# A minibinder against a phage gp6-like head-tail connector protein

The target is a phage gp6-like head-tail connector protein from Bacillales, and the sequence used may represent only one domain of it.

Target sequence: MLNKVKERLNSLKVPISDEEDTLLNFSIDKVTNHIKTQTNQQEMPTELNEIAIDMVVGEFLYLKKSMGQLNIETIDFSPIAKQVQDGDTNVIYAIGAEDTPEAQFNAMVEYLQHKDYDFTKFRRLTW

The site is mainly helical, and the starting design is a 63-residue minibinder that meets it with helices 1 and 3.

Starting binder sequence: SEKKKIEQLIKIAYQLLKAFFKNGGSKSADEFAPYIDKLKESNTPEELKHLLVILSDEIEENQ

In silico complex, binder last:
Amino acid sequence: MLNKVKERLNSLKVPISDEEDTLLNFSIDKVTNHIKTQTNQQEMPTELNEIAIDMVVGEFLYLKKSMGQLNIETIDFSPIAKQVQDGDTNVIYAIGAEDTPEAQFNAMVEYLQHKDYDFTKFRRLTW
Amino acid sequence: SEKKKIEQLIKIAYQLLKAFFKNGGSKSADEFAPYIDKLKESNTPEELKHLLVILSDEIEENQ
Repeated sequence: MLNKVKERLNSLKVPISDEEDTLLNFSIDKVTNHIKTQTNQQEMPTELNEIAIDMVVGEFLYLKKSMGQLNIETIDFSPIAKQVQDGDTNVIYAIGAEDTPEAQFNAMVEYLQHKDYDFTKFRRLTW
Repeated sequence: SEKKKIEQLIKIAYQLLKAFFKNGGSKSADEFAPYIDKLKESNTPEELKHLLVILSDEIEENQ
């Protein structure tokens, strides 16, 4: 998962270094634990890998920006714009319609966080 | 190395604390001090990661 997350960050033109590995690994652990809780499973279902990668990228970027360690003006939003255009959401207003990098960043993170995703079809009941 | 991972987690925790306090503006020292104390007492990656979950959630709730 870490390599896939790094590939996504590179496509957004976000620089990453060894110091980012610690924050990236934390973000992966936080997201995968959240999904395990939502699906009541010991391991995250592999069908959720792409959703999880999005959520990790969103978490990482939000925390980096909050710490003042991210230059949002250099981010290439085009990969997310294409994903939204091809995908299963109509939340594209911020990437194409917003005037400021701040508004574009916030919309990208909101899309990546998948806050409204329904995990219940993967939920496992235990006996 | 384990020591380097712990040092990096401590650094991130401090940076998130600063971000949380800065965004709160007039957040009281009483609210800040318990997190500093907890950070000083944390000696394992697991304890530090738990603190990071708490801090990241607090920051995200304040957006």

Binder helix 1 lies along target Thr22, Leu23, Ser66, Met67 and Gln69, while helix 3 faces target Phe26, Asp29, Lys30, Glu59, Tyr62 and Leu63. All structures and binding changes here are predictions, and none is measured. Each candidate carries mutations in the binder and is compared with the running best, initially the starting design.

## Helix 1 and the region around target Lys30

Gln15Ser is predicted to be neutral. In helix 1, binder Gln15 rests against target Met67 and hydrogen-bonds to target Gln69. The shorter serine keeps only the Met67 contact, suggesting that the hydrogen bond contributes little. The starting design remains the running best.

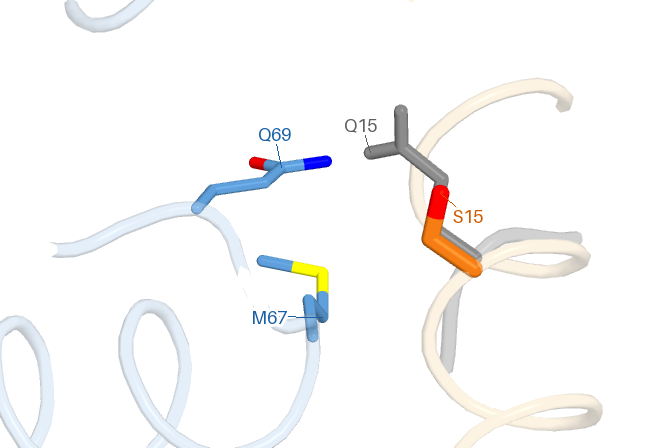
Gln15Ser beside target Met67 and Gln69, with the old side chain gray, the new one orange and target residues blue. Throughout, dashed lines are the polar contacts of just the one model drawn; the discussion ignores those that don't recur across predictions.

With Gln8Met, Asp57Gly and Glu60Lys together, predicted binding is reduced. Methionine still touches target Thr22 but loses the glutamine's hydrogen bond, and glycine gives up the salt bridge to target Lys30. The charge reversal at position 60 creates a salt bridge with target Glu59, but replaces the one to Lys30 with a like-charge approach. Binder Ala19 and Ser56 also lose their packing against target Ser66 and Leu63, respectively. Depriving Lys30 of its acidic partners may be costly, although no mutation is isolated. The candidate is dropped.

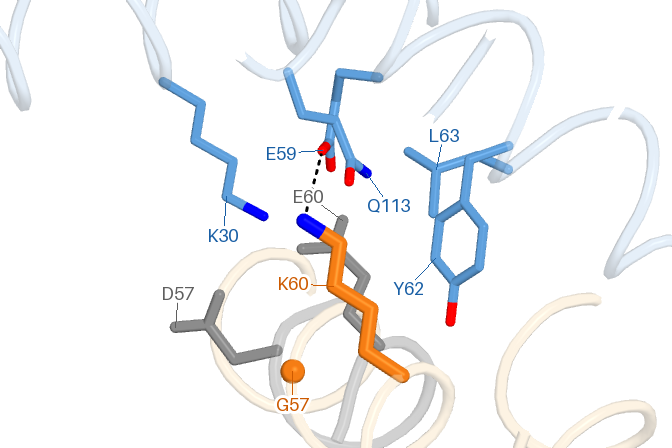
Glu60Lys and Asp57Gly with target Lys30, Glu59, Tyr62 and Leu63.

The helix 1 combination Gln8Ile, Lys11Ala and Ile12Met is predicted to impair binding. In the running best, Gln8 hydrogen-bonds to target Thr22, Ile12 sits against target Thr22 and Leu23, and Lys11 has no persistent partner. The candidate cannot be placed reliably on the target, so there are no new contacts to explain the result, and it is set aside.

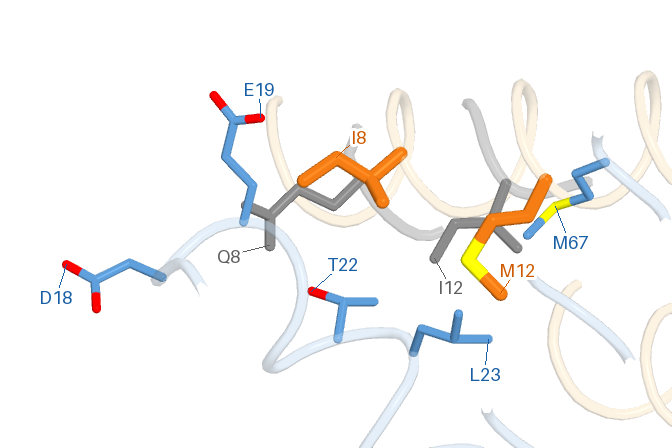
Ile12Met and Gln8Ile near target Thr22, Leu23 and Met67.

Gln8Lys, Leu52Met and Asp57Asn make the modelled interaction stronger. Lysine only grazes target Thr22, methionine takes over the leucine's contact with target Phe26, and asparagine holds target Lys30 by a hydrogen bond in place of a salt bridge. Binder Ala19 gains contact with target Met67, while binder Lys49 loses its salt bridge to target Asp29. A flexible methionine may fit the aromatic ring better, but the gain belongs to the set. All three mutations enter the running best.

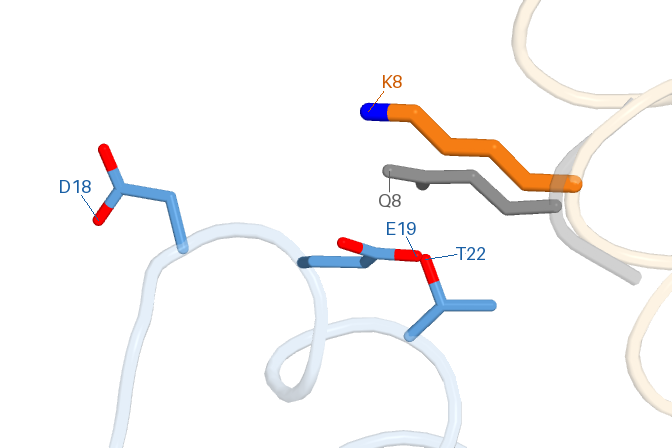
Gln8Lys beside target Asp18, Glu19 and Thr22.

## Helix 3 at target Tyr62 and Ser66

Ile59Leu is predicted to be beneficial. The isoleucine lies against target Tyr62, whereas the leucine packs against target Ser66 and makes a backbone hydrogen bond with Tyr62. Moving the side-chain branch one carbon farther from the backbone may let this part of helix 3 settle more favorably. Leu59 is carried forward.

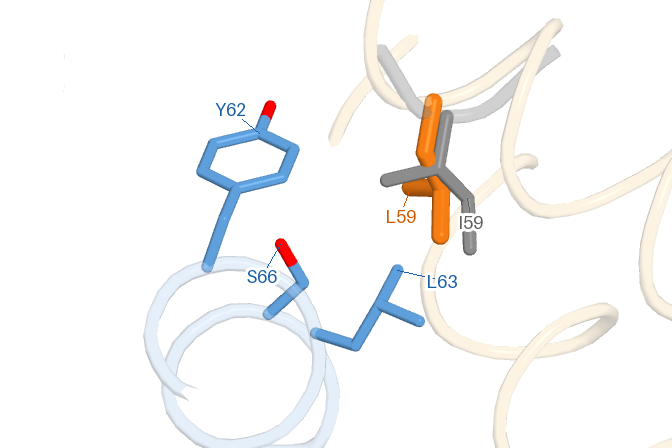
Ile59Leu with target Tyr62, Leu63 and Ser66.

Leu59Tyr makes the binder much less likely to bind, by the model. Tyrosine keeps the leucine's contacts and adds packing against target Tyr62, and binder Lys49 regains its salt bridge to target Asp29. However, binder Ala19 leaves target Ser66, and binder Gln63 loses the hydrogen bond it makes to target Gln113 in the running best. The ring may be too bulky, displacing its neighbors. Leucine stays.

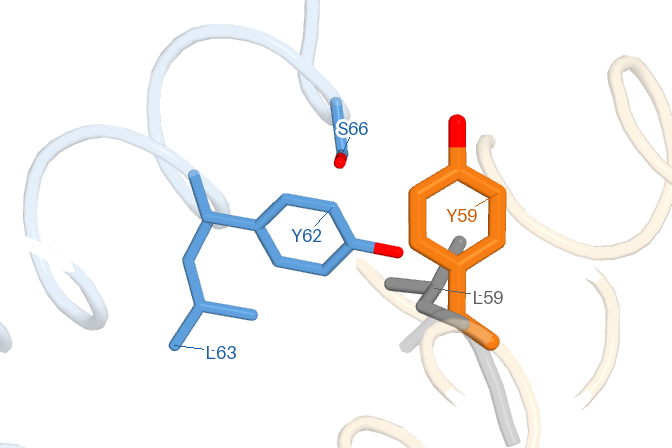
Leu59Tyr with target Tyr62, Leu63 and Ser66.

## Helices 1 and 3 along target Leu23, Phe26 and Lys30

Predicted binding is sharply reduced by Ile12Leu, Lys49Gln and Gln63Val. Leucine keeps the isoleucine's contacts with target Thr22 and Leu23 and also reaches target Met67. Position 49 remains marginal beside target Phe26 and Asp29. Valine still meets target Tyr62 but cannot form the glutamine's hydrogen bond to target Gln113. That loss or the altered shape at position 12 could be responsible, and none of the mutations is kept.

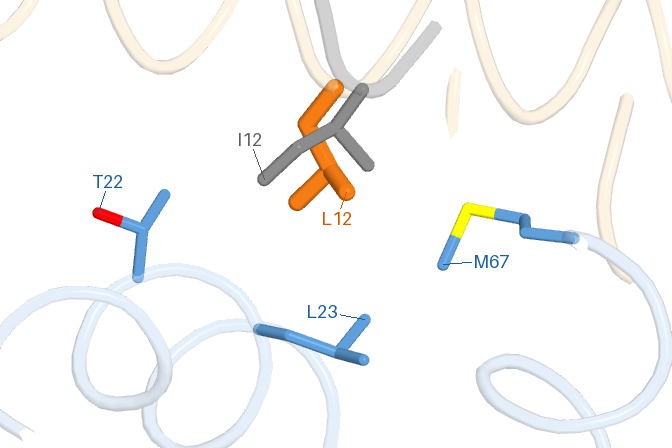
Ile12Leu with target Thr22, Leu23 and Met67.

Ile12Lys on its own is predicted to be strongly deleterious. Isoleucine offers a nonpolar surface to target Thr22 and Leu23, and with lysine no trustworthy binding arrangement emerges. The likely cause is the cost of placing a charge against a largely hydrophobic patch. Ile12 is retained.

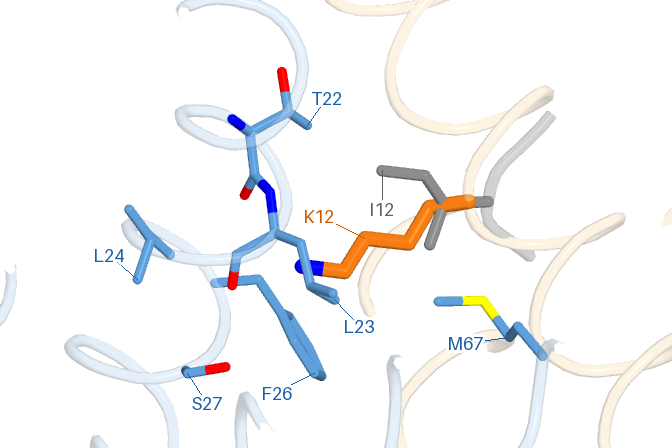
Ile12Lys laid onto the earlier design's pose, near target Thr22, Leu23, Phe26 and Met67.

The modelled interaction gets much weaker with Val53Ser, Leu59Ile and Glu60Phe. Valine touches target Phe26 and Lys30, but the smaller serine reaches only Phe26. Isoleucine at position 59 lies against target Tyr62 and Leu63, without the leucine's backbone hydrogen bond or Ser66 contact. Phenylalanine packs against target Glu59 and Tyr62, removing the like-charge approach to Glu59 but also the salt bridge to Lys30. The bond from binder Gln63 to target Gln113 disappears too. Reversing the favorable Ile59Leu probably contributes, though the shares cannot be separated. The running best is unchanged.

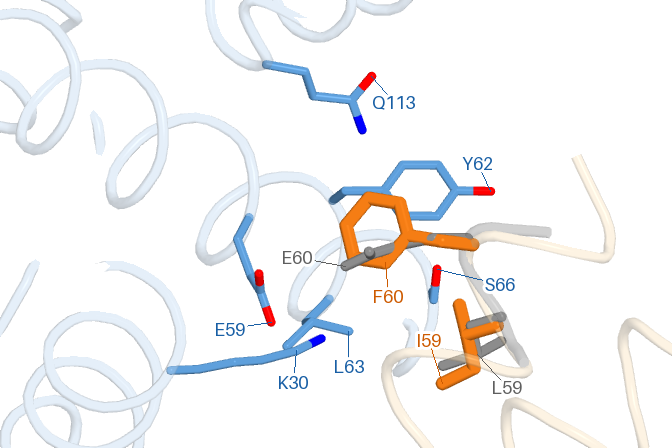
Glu60Phe and Leu59Ile with target Lys30, Glu59, Tyr62, Leu63 and Ser66.

Ala19Ile, Asn57Gln and Glu60Phe are together predicted to impair binding severely. In the running best, Ala19 sits against target Ser66, while Asn57 and Glu60 both engage target Lys30. The candidate has no dependable position on the target, so crowding at position 19 and loss of the glutamate's charge are only possible explanations. It is not carried forward.

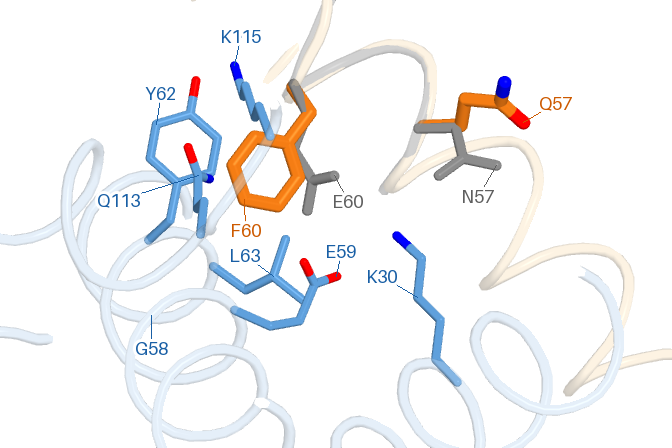
Glu60Phe and Asn57Gln laid onto the earlier design's pose, near target Lys30, Glu59 and Tyr62.

Under Met52Ile, predicted binding is greatly reduced. Both side chains contact target Phe26, but farther along, binder Leu59 gains packing against target Tyr62 and binder Gln63 loses its hydrogen bond to target Gln113. Isoleucine, unlike methionine or leucine, branches next to the backbone and may shift the helix, although these contacts do not fully explain so large a drop. Met52 stays.

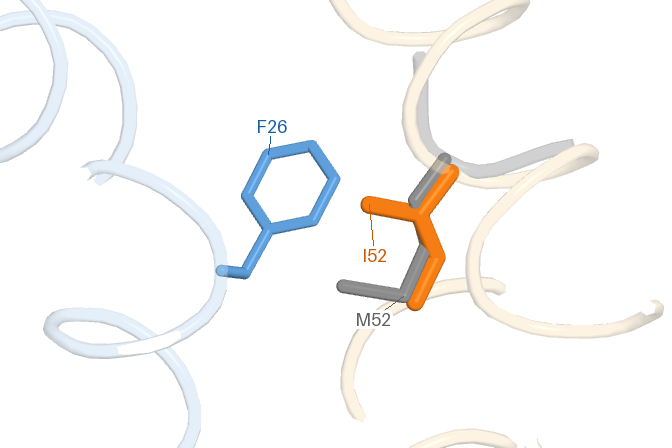
Met52Ile beside target Phe26.

Ile36Ala, Val53Leu and Glu61Ala are predicted to improve binding. Position 36 in helix 2 and position 61 in helix 3 have no sustained target contact before or after. Leucine at position 53 meets target Phe26 and Lys30, as valine does, and its greater length may cover the ring and the lysine's hydrocarbon stem more fully. Indirect effects of the alanines cannot be excluded. All three mutations join the running best.

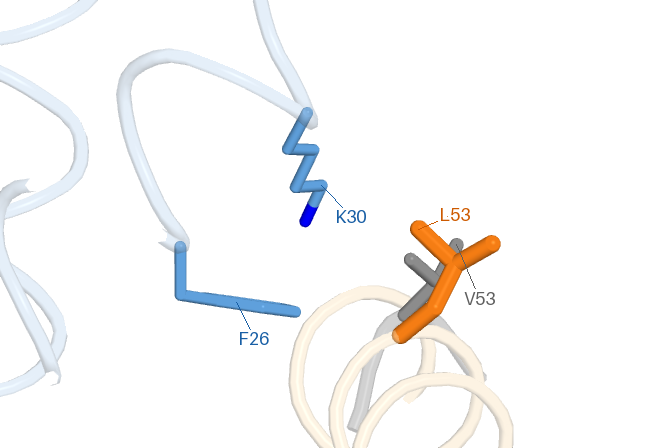
Val53Leu with target Phe26 and Lys30.

## Helices 1 and 2 and the end of helix 3

With Glu7Pro, predicted binding is essentially unchanged. Neither residue makes lasting contact with the target. Proline often disrupts helices, but any distortion this early in helix 1 appears to spare the interface. Glu7 is kept.

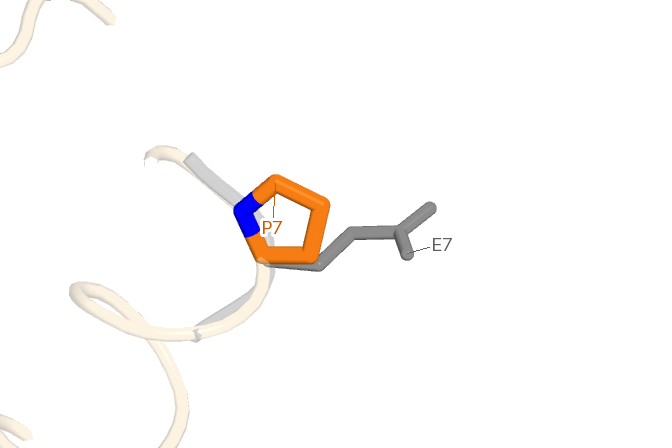
Glu7Pro, with no target residue close enough to be drawn.

Combining Glu7Pro, Gln15Ser and Asn23Arg leaves the modelled interaction about as strong as before. Position 7 remains out of contact, and serine again keeps target Met67 while losing the hydrogen bond to target Gln69. Arginine hydrogen-bonds to target Tyr62, where the asparagine has no steady partner. Since the other two mutations are each neutral in earlier candidates, this new bond probably adds little. The set is not adopted.

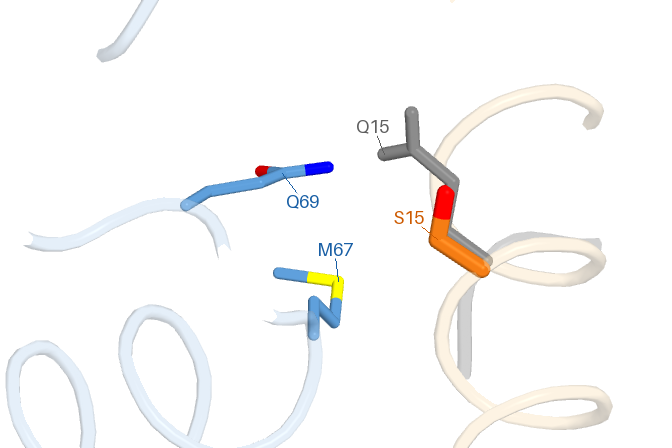
Gln15Ser with target Met67 and Gln69.

Pro34Ser is predicted to be neutral. This helix 2 position forms no stable target contact with either side chain, consistent with the lack of effect. The running best keeps its proline.

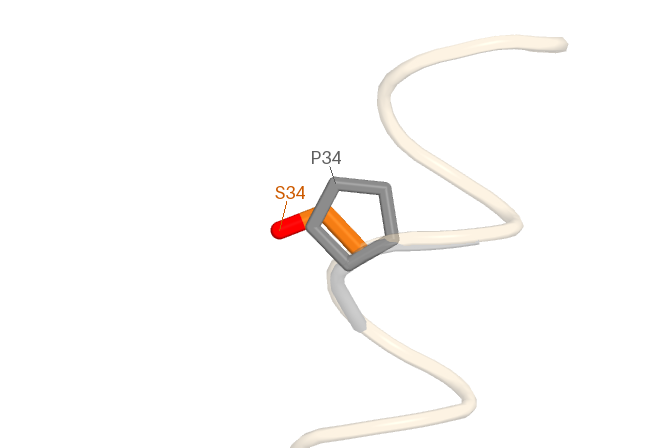
Pro34Ser, with no target residue near enough to appear.

Asn62His leaves the binder about as likely to bind, by the model. Although it lies in helix 3 close to interface residues, neither asparagine nor histidine engages the target consistently. The mutation is not retained.

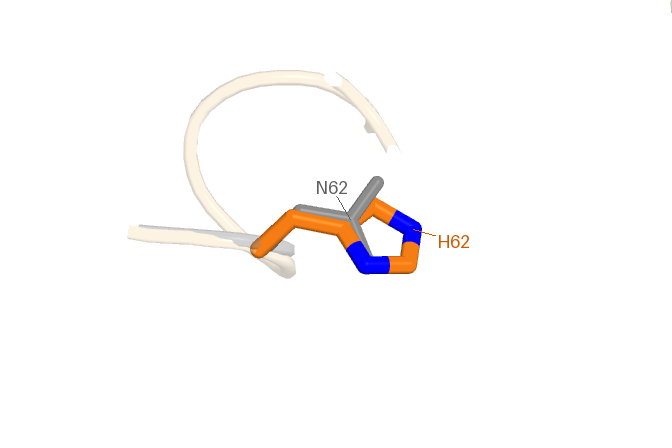
Asn62His, with no target residue within drawing range.

## The complete interface

The best design overall carries Gln8Lys, Ile36Ala, Leu52Met, Val53Leu, Asp57Asn, Ile59Leu and Glu61Ala. Its predicted binding is greatly improved over the start, and its interface is modelled with confidence.

Final binder sequence: SEKKKIEKLIKIAYQLLKAFFKNGGSKSADEFAPYADKLKESNTPEELKHLMLILSNELEANQ

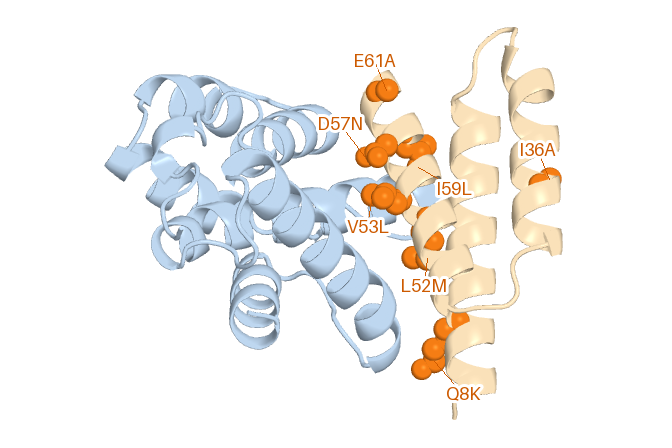
The final complex, with the target pale blue, the binder pale orange and side chains that differ from the start as orange spheres.

The predictions favor nonpolar side chains of particular shapes. On binder helix 1, Leu9 and Ile12 cover the patch at target Thr22 and Leu23, Leu16 meets target Leu63 and Met67, and the small Ala19 sits against target Ser66. On helix 3, Met52 and Leu53 cover target Phe26, and Leu59 fits beside target Tyr62 and Ser66. Support is most direct for Ile12, Met52 and Leu59, where single substitutions are predicted to be costly.

The favored polar arrangement surrounds target Lys30 with hydrogen bonds from binder Ser56 and Asn57 and a salt bridge from binder Glu60, while binder Gln63 bonds to target Gln113. Every candidate that replaces Glu60 or loses the Gln113 bond has weaker predicted binding, though always alongside other changes. The bond to target Gln69 appears dispensable, and binder positions 7, 15, 34 and 62 tolerate the substitutions tried. The predictions argue against lysine at binder position 12, isoleucine at 52, and tyrosine or isoleucine at 59, and they suggest caution in removing the negative charge at 60.